# Fitting a nanobody to a helix of a MerR-type protein

A lone tryptophan marks this site on the target, a bacterial HTH MerR-type domain-containing protein. It sits on the C-terminal helix, near the N-terminal loop. Every structure and binding change here is computed, not measured: a model rates predicted interfaces.

Target: MSKCMIESKPMVDPAGVYSVKRTCAKLEISYKTLRSYRMKGLIQPMNPTTSRRLKYTGQSILDCWSKICLL

Starting nanobody: QLQLQESGPGLVKPSETLSLTCTVSGGSVSSSGTWNGWIRQPPGKGLEWIGHIDDSGRTSYNPSLENRVTISVDTSKNQFSLKLSSVTAADTAVYYCARLSVSSKTGRASSVRGQGTLVTVSS

Predicted complex (target, then binder):
Amino acid sequence: MSKCMIESKPMVDPAGVYSVKRTCAKLEISYKTLRSYRMKGLIQPMNPTTSRRLKYTGQSILDCWSKICLL
Amino acid sequence: QLQLQESGPGLVKPSETLSLTCTVSGGSVSSSGTWNGWIRQPPGKGLEWIGHIDDSGRTSYNPSLENRVTISVDTSKNQFSLKLSSVTAADTAVYYCARLSVSSKTGRASSVRGQGTLVTVSS
């Protein structure tokens, strides 16, 4: 029996820009989990990881979601 | 009921290309709202995402593998495939095909995974 951590496709604008907080809300995950996904290469911010505030595109959120659902 | 079945050689020589096929039954490989892809699990390690192809033909690959990976669809055979070039012993793993579907009616996601096939890279 296959499982998906997120029951529904995130409601995002693929071209939109999302803060860490909003990214976590859209993926229904904790900040710790998002950091883990980033360290594993499942999602990449649109700005350098040395930046004070990381940002994610809506498309990157969708791509992350699809990868997690397949795992 | 939708099912996925992996097929392909279980033994591949180093430097050659690993080639696997996933046959979809109980549904179309190219249905709207779907992603079809591959994951693997090396011995004693966790699952690793390899890549997927969505219903518009857009591919996405694990950056650590992307220069060696190709995923494609053959709609006439209702199959999708994985080719991983220039393999080494590090590519020994159980390979699974997997599919994510999103219902256009309810928006709910579901996934299915094949049984897995061991591919050993050895001289």

Numbering is sequential along each chain, not an antibody scheme. Binder Trp35, Leu100, Val102 and Ala109 surround target Trp65, while framework Ile39 and Trp49 cover target Leu71. Each round mutates the template, meaning the best design so far, and only a predicted improvement replaces it.

## The CDR3 edge and the helix face

Round 1 tries Arg108→Lys/Ser110→Thr in CDR3. Arg108 grazes target Glu7, and Ser110 has no steady partner. Predicted affinity is about level with the template. Lys108 still grazes Glu7 and Thr110 brushes target Ser2, so these conservative swaps probably change little.

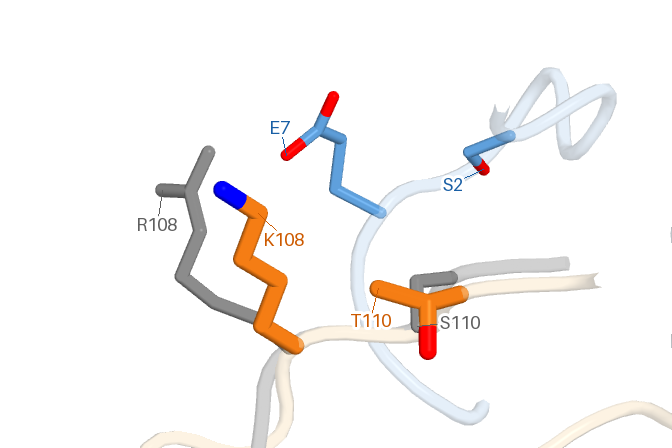
Arg108→Lys/Ser110→Thr near target Ser2 and Glu7, with old side chains gray, new ones orange and target residues blue. Only one of the repeated predictions is pictured each time, with dashes for its possible hydrogen bonds; the discussion ignores those that don't recur across predictions.

Round 2 is Trp35→Leu/Leu100→Trp. Both original residues, in CDR1 and CDR3 respectively, rest against target Trp65 and Ser66, and Leu100 also reaches Cys69 and Leu70. The interface is predicted to be far less stable. No reliable pose emerges. An indole may be too large at 100, though neither mutation is tested alone.

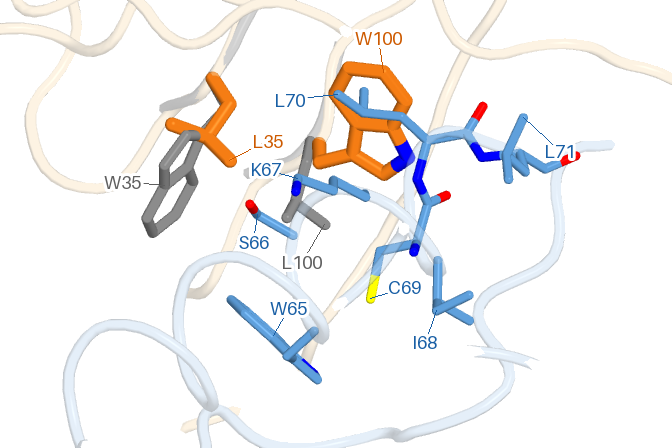
Trp35→Leu/Leu100→Trp laid onto the template's pose, beside target Trp65 through Leu71.

Round 3, Ala98→Trp/Leu100→Tyr, replaces that same leucine and a CDR3 alanine that skims target Leu70. Modelled binding weakens sharply. The binder cannot be placed confidently, perhaps because two aromatic rings overcrowd the helix face.

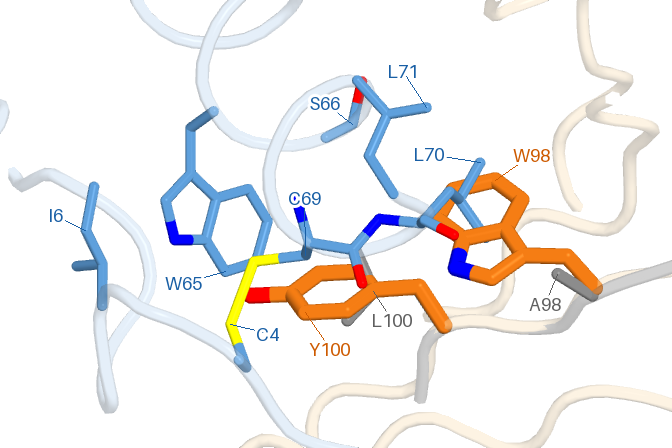
Ala98→Trp/Leu100→Tyr laid onto the template's pose, near target Trp65, Cys69 and Leu70.

Round 4 makes Ser60→Gly/Arg108→Lys/Val112→Ala, at residues lightly touching target Lys67, Glu7 and Ser2 respectively. This seems to diminish predicted affinity. The pose is uncertain, so contacts offer no explanation, although trimming side chains at 60 and 112 could loosen the binder itself.

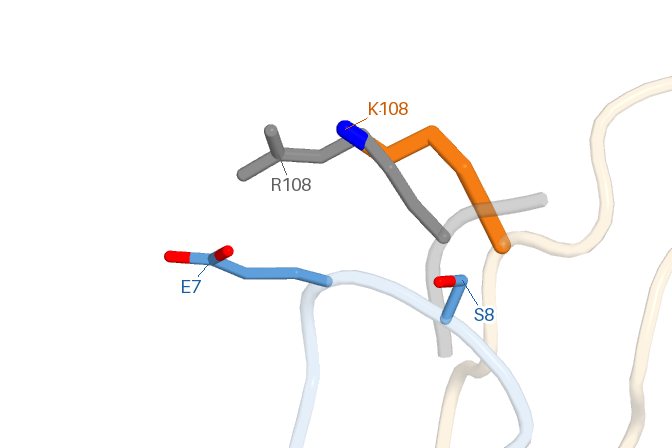
Arg108→Lys beside target Glu7 and Ser8.

Round 5 is Trp35→Phe/Ser111→Tyr. Trp35 lies on the helix, while CDR3 Ser111 hydrogen-bonds to the backbone of target Cys69 and, through its own backbone, to target Ser2. A large loss in affinity is predicted. No dependable pose results, and one possibility is that tyrosine cannot fit where serine bridges helix and loop.

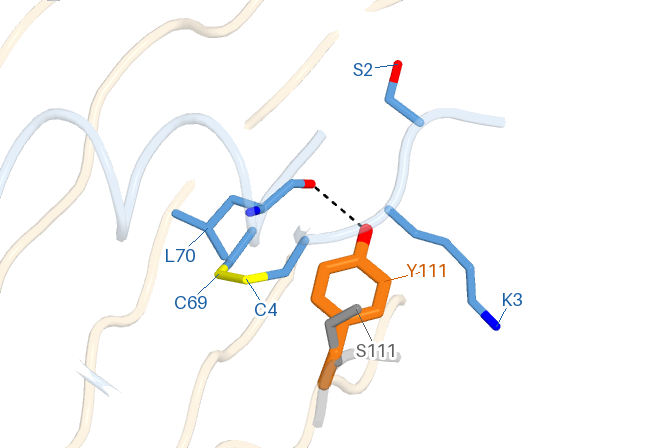
Ser111→Tyr among target Ser2, Cys4, Cys69 and Leu70.

## The CDR1 and CDR2 rim and the neighboring core

Round 6 tries Gly33→Asn/Ser60→Ala. Gly33 in CDR1 has no lasting contact, and Ser60 in CDR2 brushes target Lys67. The modelled interface is plausibly more stable, and this becomes the template. Asn33 just reaches target Lys9, Trp35 now leans on that lysine, and Ala60 has no regular partner. Better packing around Lys9 may explain the gain, but either mutation could be responsible.

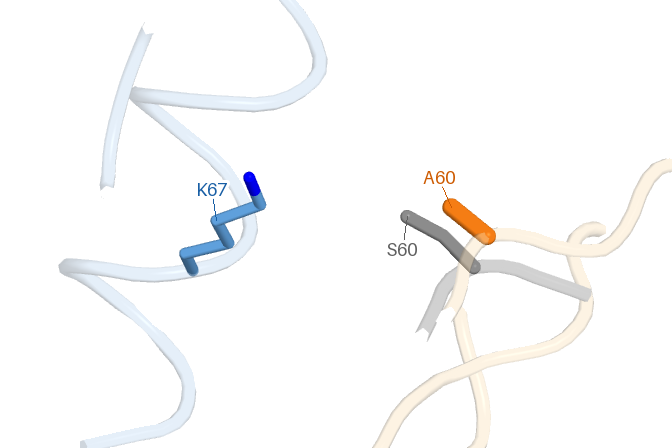
Ser60→Ala beside target Lys67.

Round 7, Leu100→Thr/Val112→Gly, shrinks the central leucine on the helix and a valine grazing target Met1. Predicted binding persists about unchanged. Thr100 keeps target Trp65 and Ser66 and hydrogen-bonds to the Ser66 backbone, while Gly112 skims target Leu70. Binder Asn33 and Trp35 gain hydrogen bonds to target Lys9 and Asp63 respectively. New polar contacts may offset the lost packing, including that between position 100 and target Cys69 and Leu70.

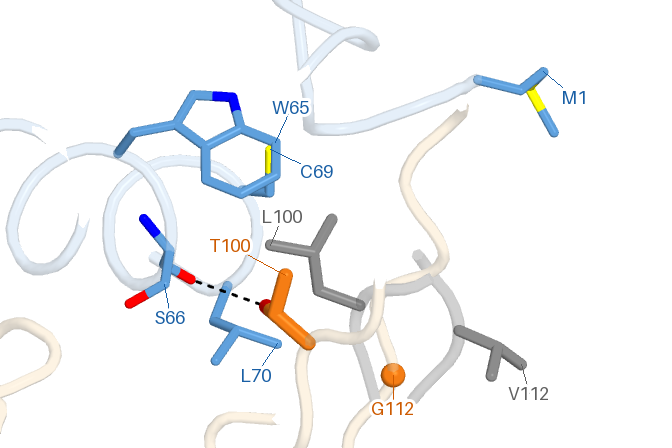
Leu100→Thr/Val112→Gly with target Met1, Trp65, Ser66, Cys69 and Leu70.

Round 8 is Asn33→Gly/Ala60→Ser/Ser110→Thr. Asn33 and Ser110 lightly touch target Lys9 and Ser2 respectively, and Ala60 sits free. The combination seems to lower computed affinity. Ser60 brushes target Lys67 again, Gly33 and Thr110 lack steady partners, and Trp35 leaves Lys9. Undoing round 6 is the likely cause.

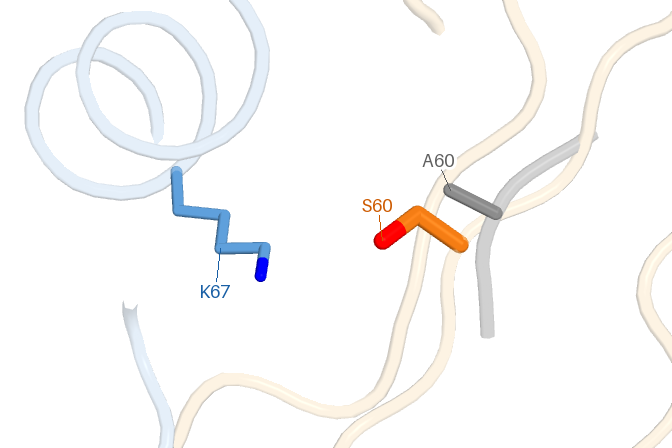
Ala60→Ser beside target Lys67.

Round 9 makes Trp35→Phe/Arg108→His. Trp35 contacts target Lys9, Trp65 and Ser66, and in this template Arg108 forms a salt bridge with target Glu7. The binder is expected to lose affinity. Phe35 retains only Ser66, the salt bridge goes, and Ser111 loses its bond to target Cys69, although Gly107 gains a backbone bond to Lys9. Histidine is mostly uncharged, so it may be a poor partner for glutamate.

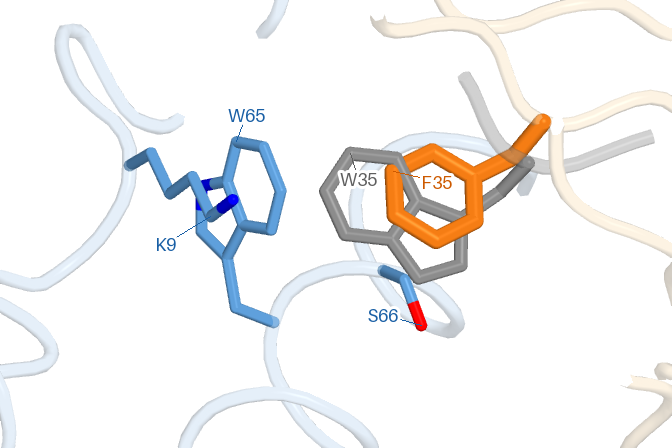
Trp35→Phe with target Lys9, Trp65 and Ser66.

## Between the helix and the N-terminal loop

Round 10 tries Val102→Ile/Ala109→His/Ser111→Gln. Val102 and Ala109 sit against target Trp65, Ala109 pairs backbones with target Glu7, and Ser111 bonds to the backbones of target Lys3 and Cys69. Binding should weaken greatly, by the model's estimate. No clear pose emerges. All three side chains grow, which may push CDR3 beyond hydrogen-bonding distance.

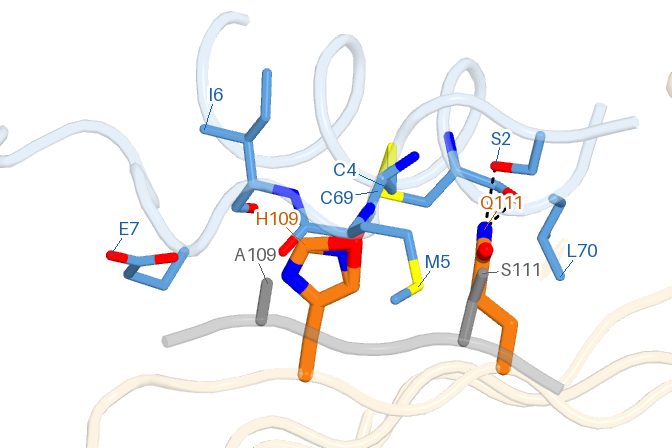
Ala109→His/Ser111→Gln near target Cys4, Glu7 and Cys69.

Round 11 is His52→Glu/Leu100→Lys/Ser110→Asn. His52 in CDR2 rests on target Leu70, Leu100 covers the helix, and Ser110 grazes target Ser2. This appears to cut predicted affinity severely. The placement is unreliable, but burying charges against a largely nonpolar surface would probably be costly.

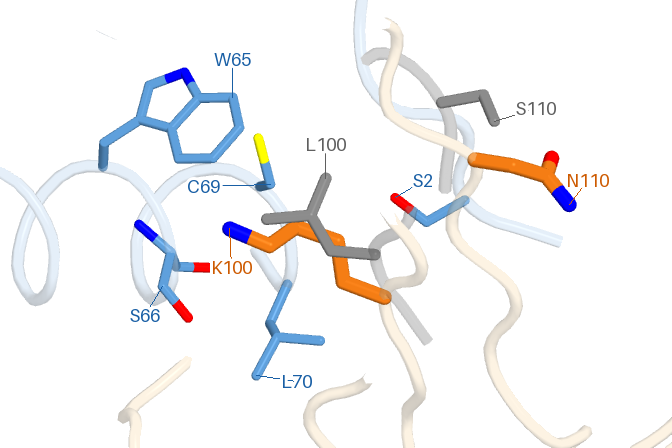
Leu100→Lys/Ser110→Asn with target Ser2, Trp65, Cys69 and Leu70.

Round 12, His52→Tyr/Ser111→Phe, replaces the histidine on target Leu70 and the serine linking target Lys3 and Cys69. Computed affinity falls far below the template's. There is no trustworthy pose, though phenylalanine's bulk and missing hydroxyl are reasonable suspects.

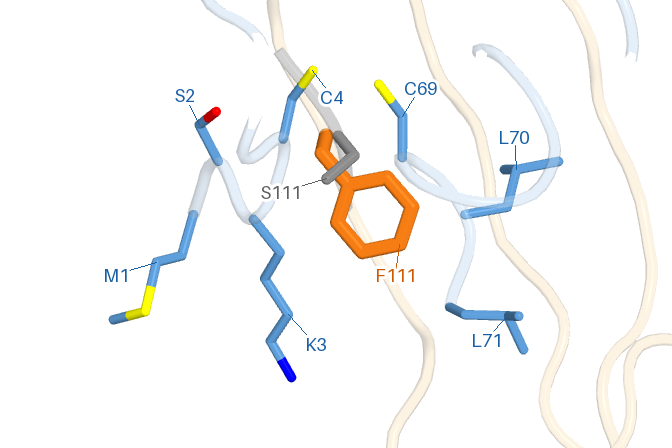
Ser111→Phe laid onto the template's pose, near target Lys3, Cys4 and Cys69.

Round 13 makes Ala109→Asn/Ser111→Tyr, at the residues bonded to the target backbone at Glu7, Lys3 and Cys69. The predicted interface is much less stable. Again the binder finds no settled position, consistent with little spare room under this stretch of CDR3.

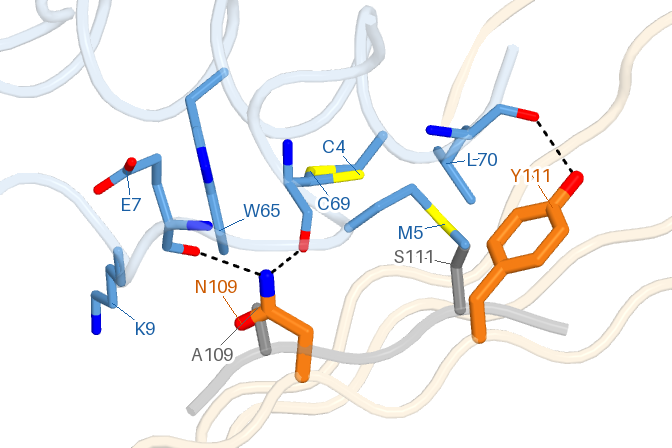
Ala109→Asn/Ser111→Tyr near target Cys4, Glu7, Trp65 and Cys69.

## The helix and its flanks

Round 14 tries Trp35→Leu/Arg108→Lys. Trp35 touches target Lys9, Trp65 and Ser66, and Arg108 pairs with target Glu7. Binding is expected to strengthen, and both mutations enter the template. Leu35 sits against target Ser66 and Leu70, taking over the latter from Leu100, while Lys108 preserves the salt bridge. A branched aliphatic side chain may suit this spot, though the two effects are not separated. The result also points to Trp100 as the likelier problem in round 2.

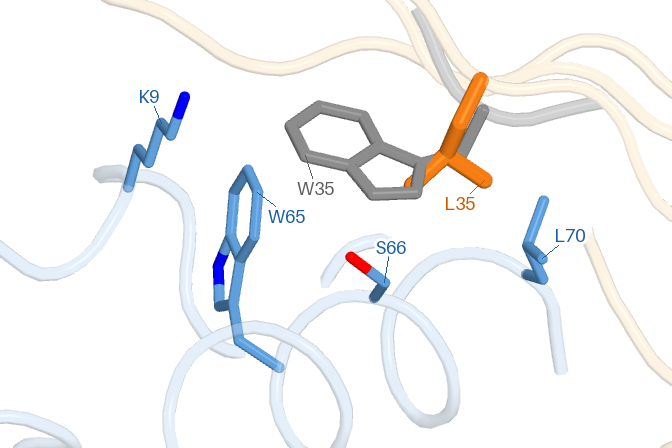
Trp35→Leu with target Lys9, Trp65, Ser66 and Leu70.

Round 15 is Ala98→Thr/Gly107→Leu/Ser110→Gln. Ala98 skims target Leu70, Gly107 skims target Glu7 through Lys9, and Ser110 has no consistent partner. This seems to reduce modelled affinity. Thr98 now presses on Leu70, Leu107 adds packing and a backbone bond at Lys9, and Gln110 stays free. However, binder Arg58 loses target Gln59 and its salt bridge to Asp63, and Leu35 loses target Ser66. Gains under CDR3 may come at the other flank's expense.

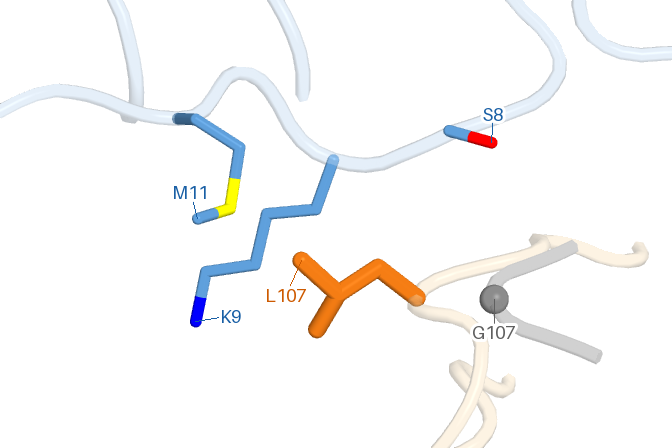
Gly107→Leu beside target Ser8, Lys9 and Met11.

Round 16 makes Leu100→Phe/Ala109→Ile. Leu100 contacts target Trp65, Ser66 and Cys69, while Ala109 nestles against target Cys4 and Trp65 and bonds to Glu7. A steep loss in affinity is predicted. With no convincing pose, crowding around Trp65 remains an inference.

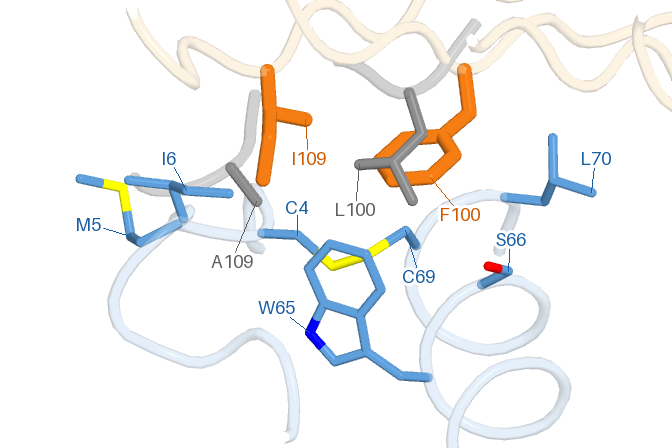
Leu100→Phe/Ala109→Ile near target Cys4, Trp65, Ser66 and Cys69.

Round 17 tries Ser31→Ala/Ala60→Leu/Ser111→Thr. Ser31 in CDR1 has no steady contact, Ala60 now grazes target Asp63, and Ser111 bonds to the target Cys69 backbone. The computed interface is plausibly more stable, and all three are kept. Ala31 stays free, Leu60 lies against Asp63, and Thr111 trades the hydrogen bond for packing against Cys69, while Leu35 leaves target Ser66. The added packing may account for the gain, and it suggests that size matters more at 111 than that bond does.

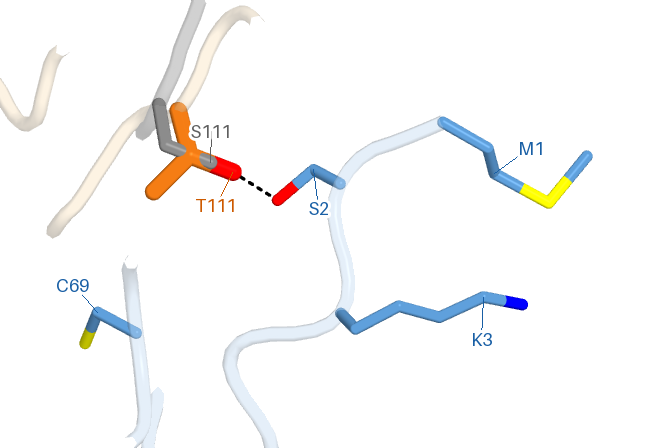
Ser111→Thr with target Met1, Ser2, Lys3 and Cys69.

## The whole interface

Round 17 gives the best design, predicted to bind far better than the start. It carries Ser31→Ala/Gly33→Asn/Trp35→Leu/Ser60→Leu/Arg108→Lys/Ser111→Thr.

Final nanobody: QLQLQESGPGLVKPSETLSLTCTVSGGSVSASNTLNGWIRQPPGKGLEWIGHIDDSGRTLYNPSLENRVTISVDTSKNQFSLKLSSVTAADTAVYYCARLSVSSKTGKASTVRGQGTLVTVSS

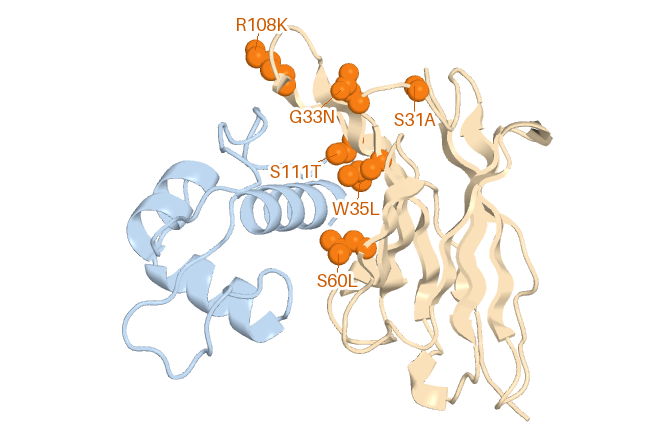
The final complex, with the target pale blue, the binder pale orange and side chains that differ from the start as orange spheres.

The predictions favor compact, mostly aliphatic side chains over the helix: binder Leu100, Val102 and Ala109 around target Trp65, Thr111 on target Cys69, and Leu35 alongside His52 on target Leu70. Threonine also appears tolerable at 100. Framework Ile39, Leu47 and Trp49 enclose target Leu71, and binder Arg113 bonds to the target's C-terminal backbone, though none of these four is varied.

At the edges, the favored designs keep a positive charge at binder 108 near target Glu7, and the best holds target Asp63 with an Arg58 salt bridge and Leu60 packing. Binder Gly107 and Ala109 pair backbones with target Lys9 and Glu7.

The predictions disfavor aromatics or lysine at 100, larger replacements for Ala109, and glutamine or aromatics at 111, although each appears only alongside other mutations. They point toward a binder that fits closely around the target's tryptophan with modest side chains while holding both flanks.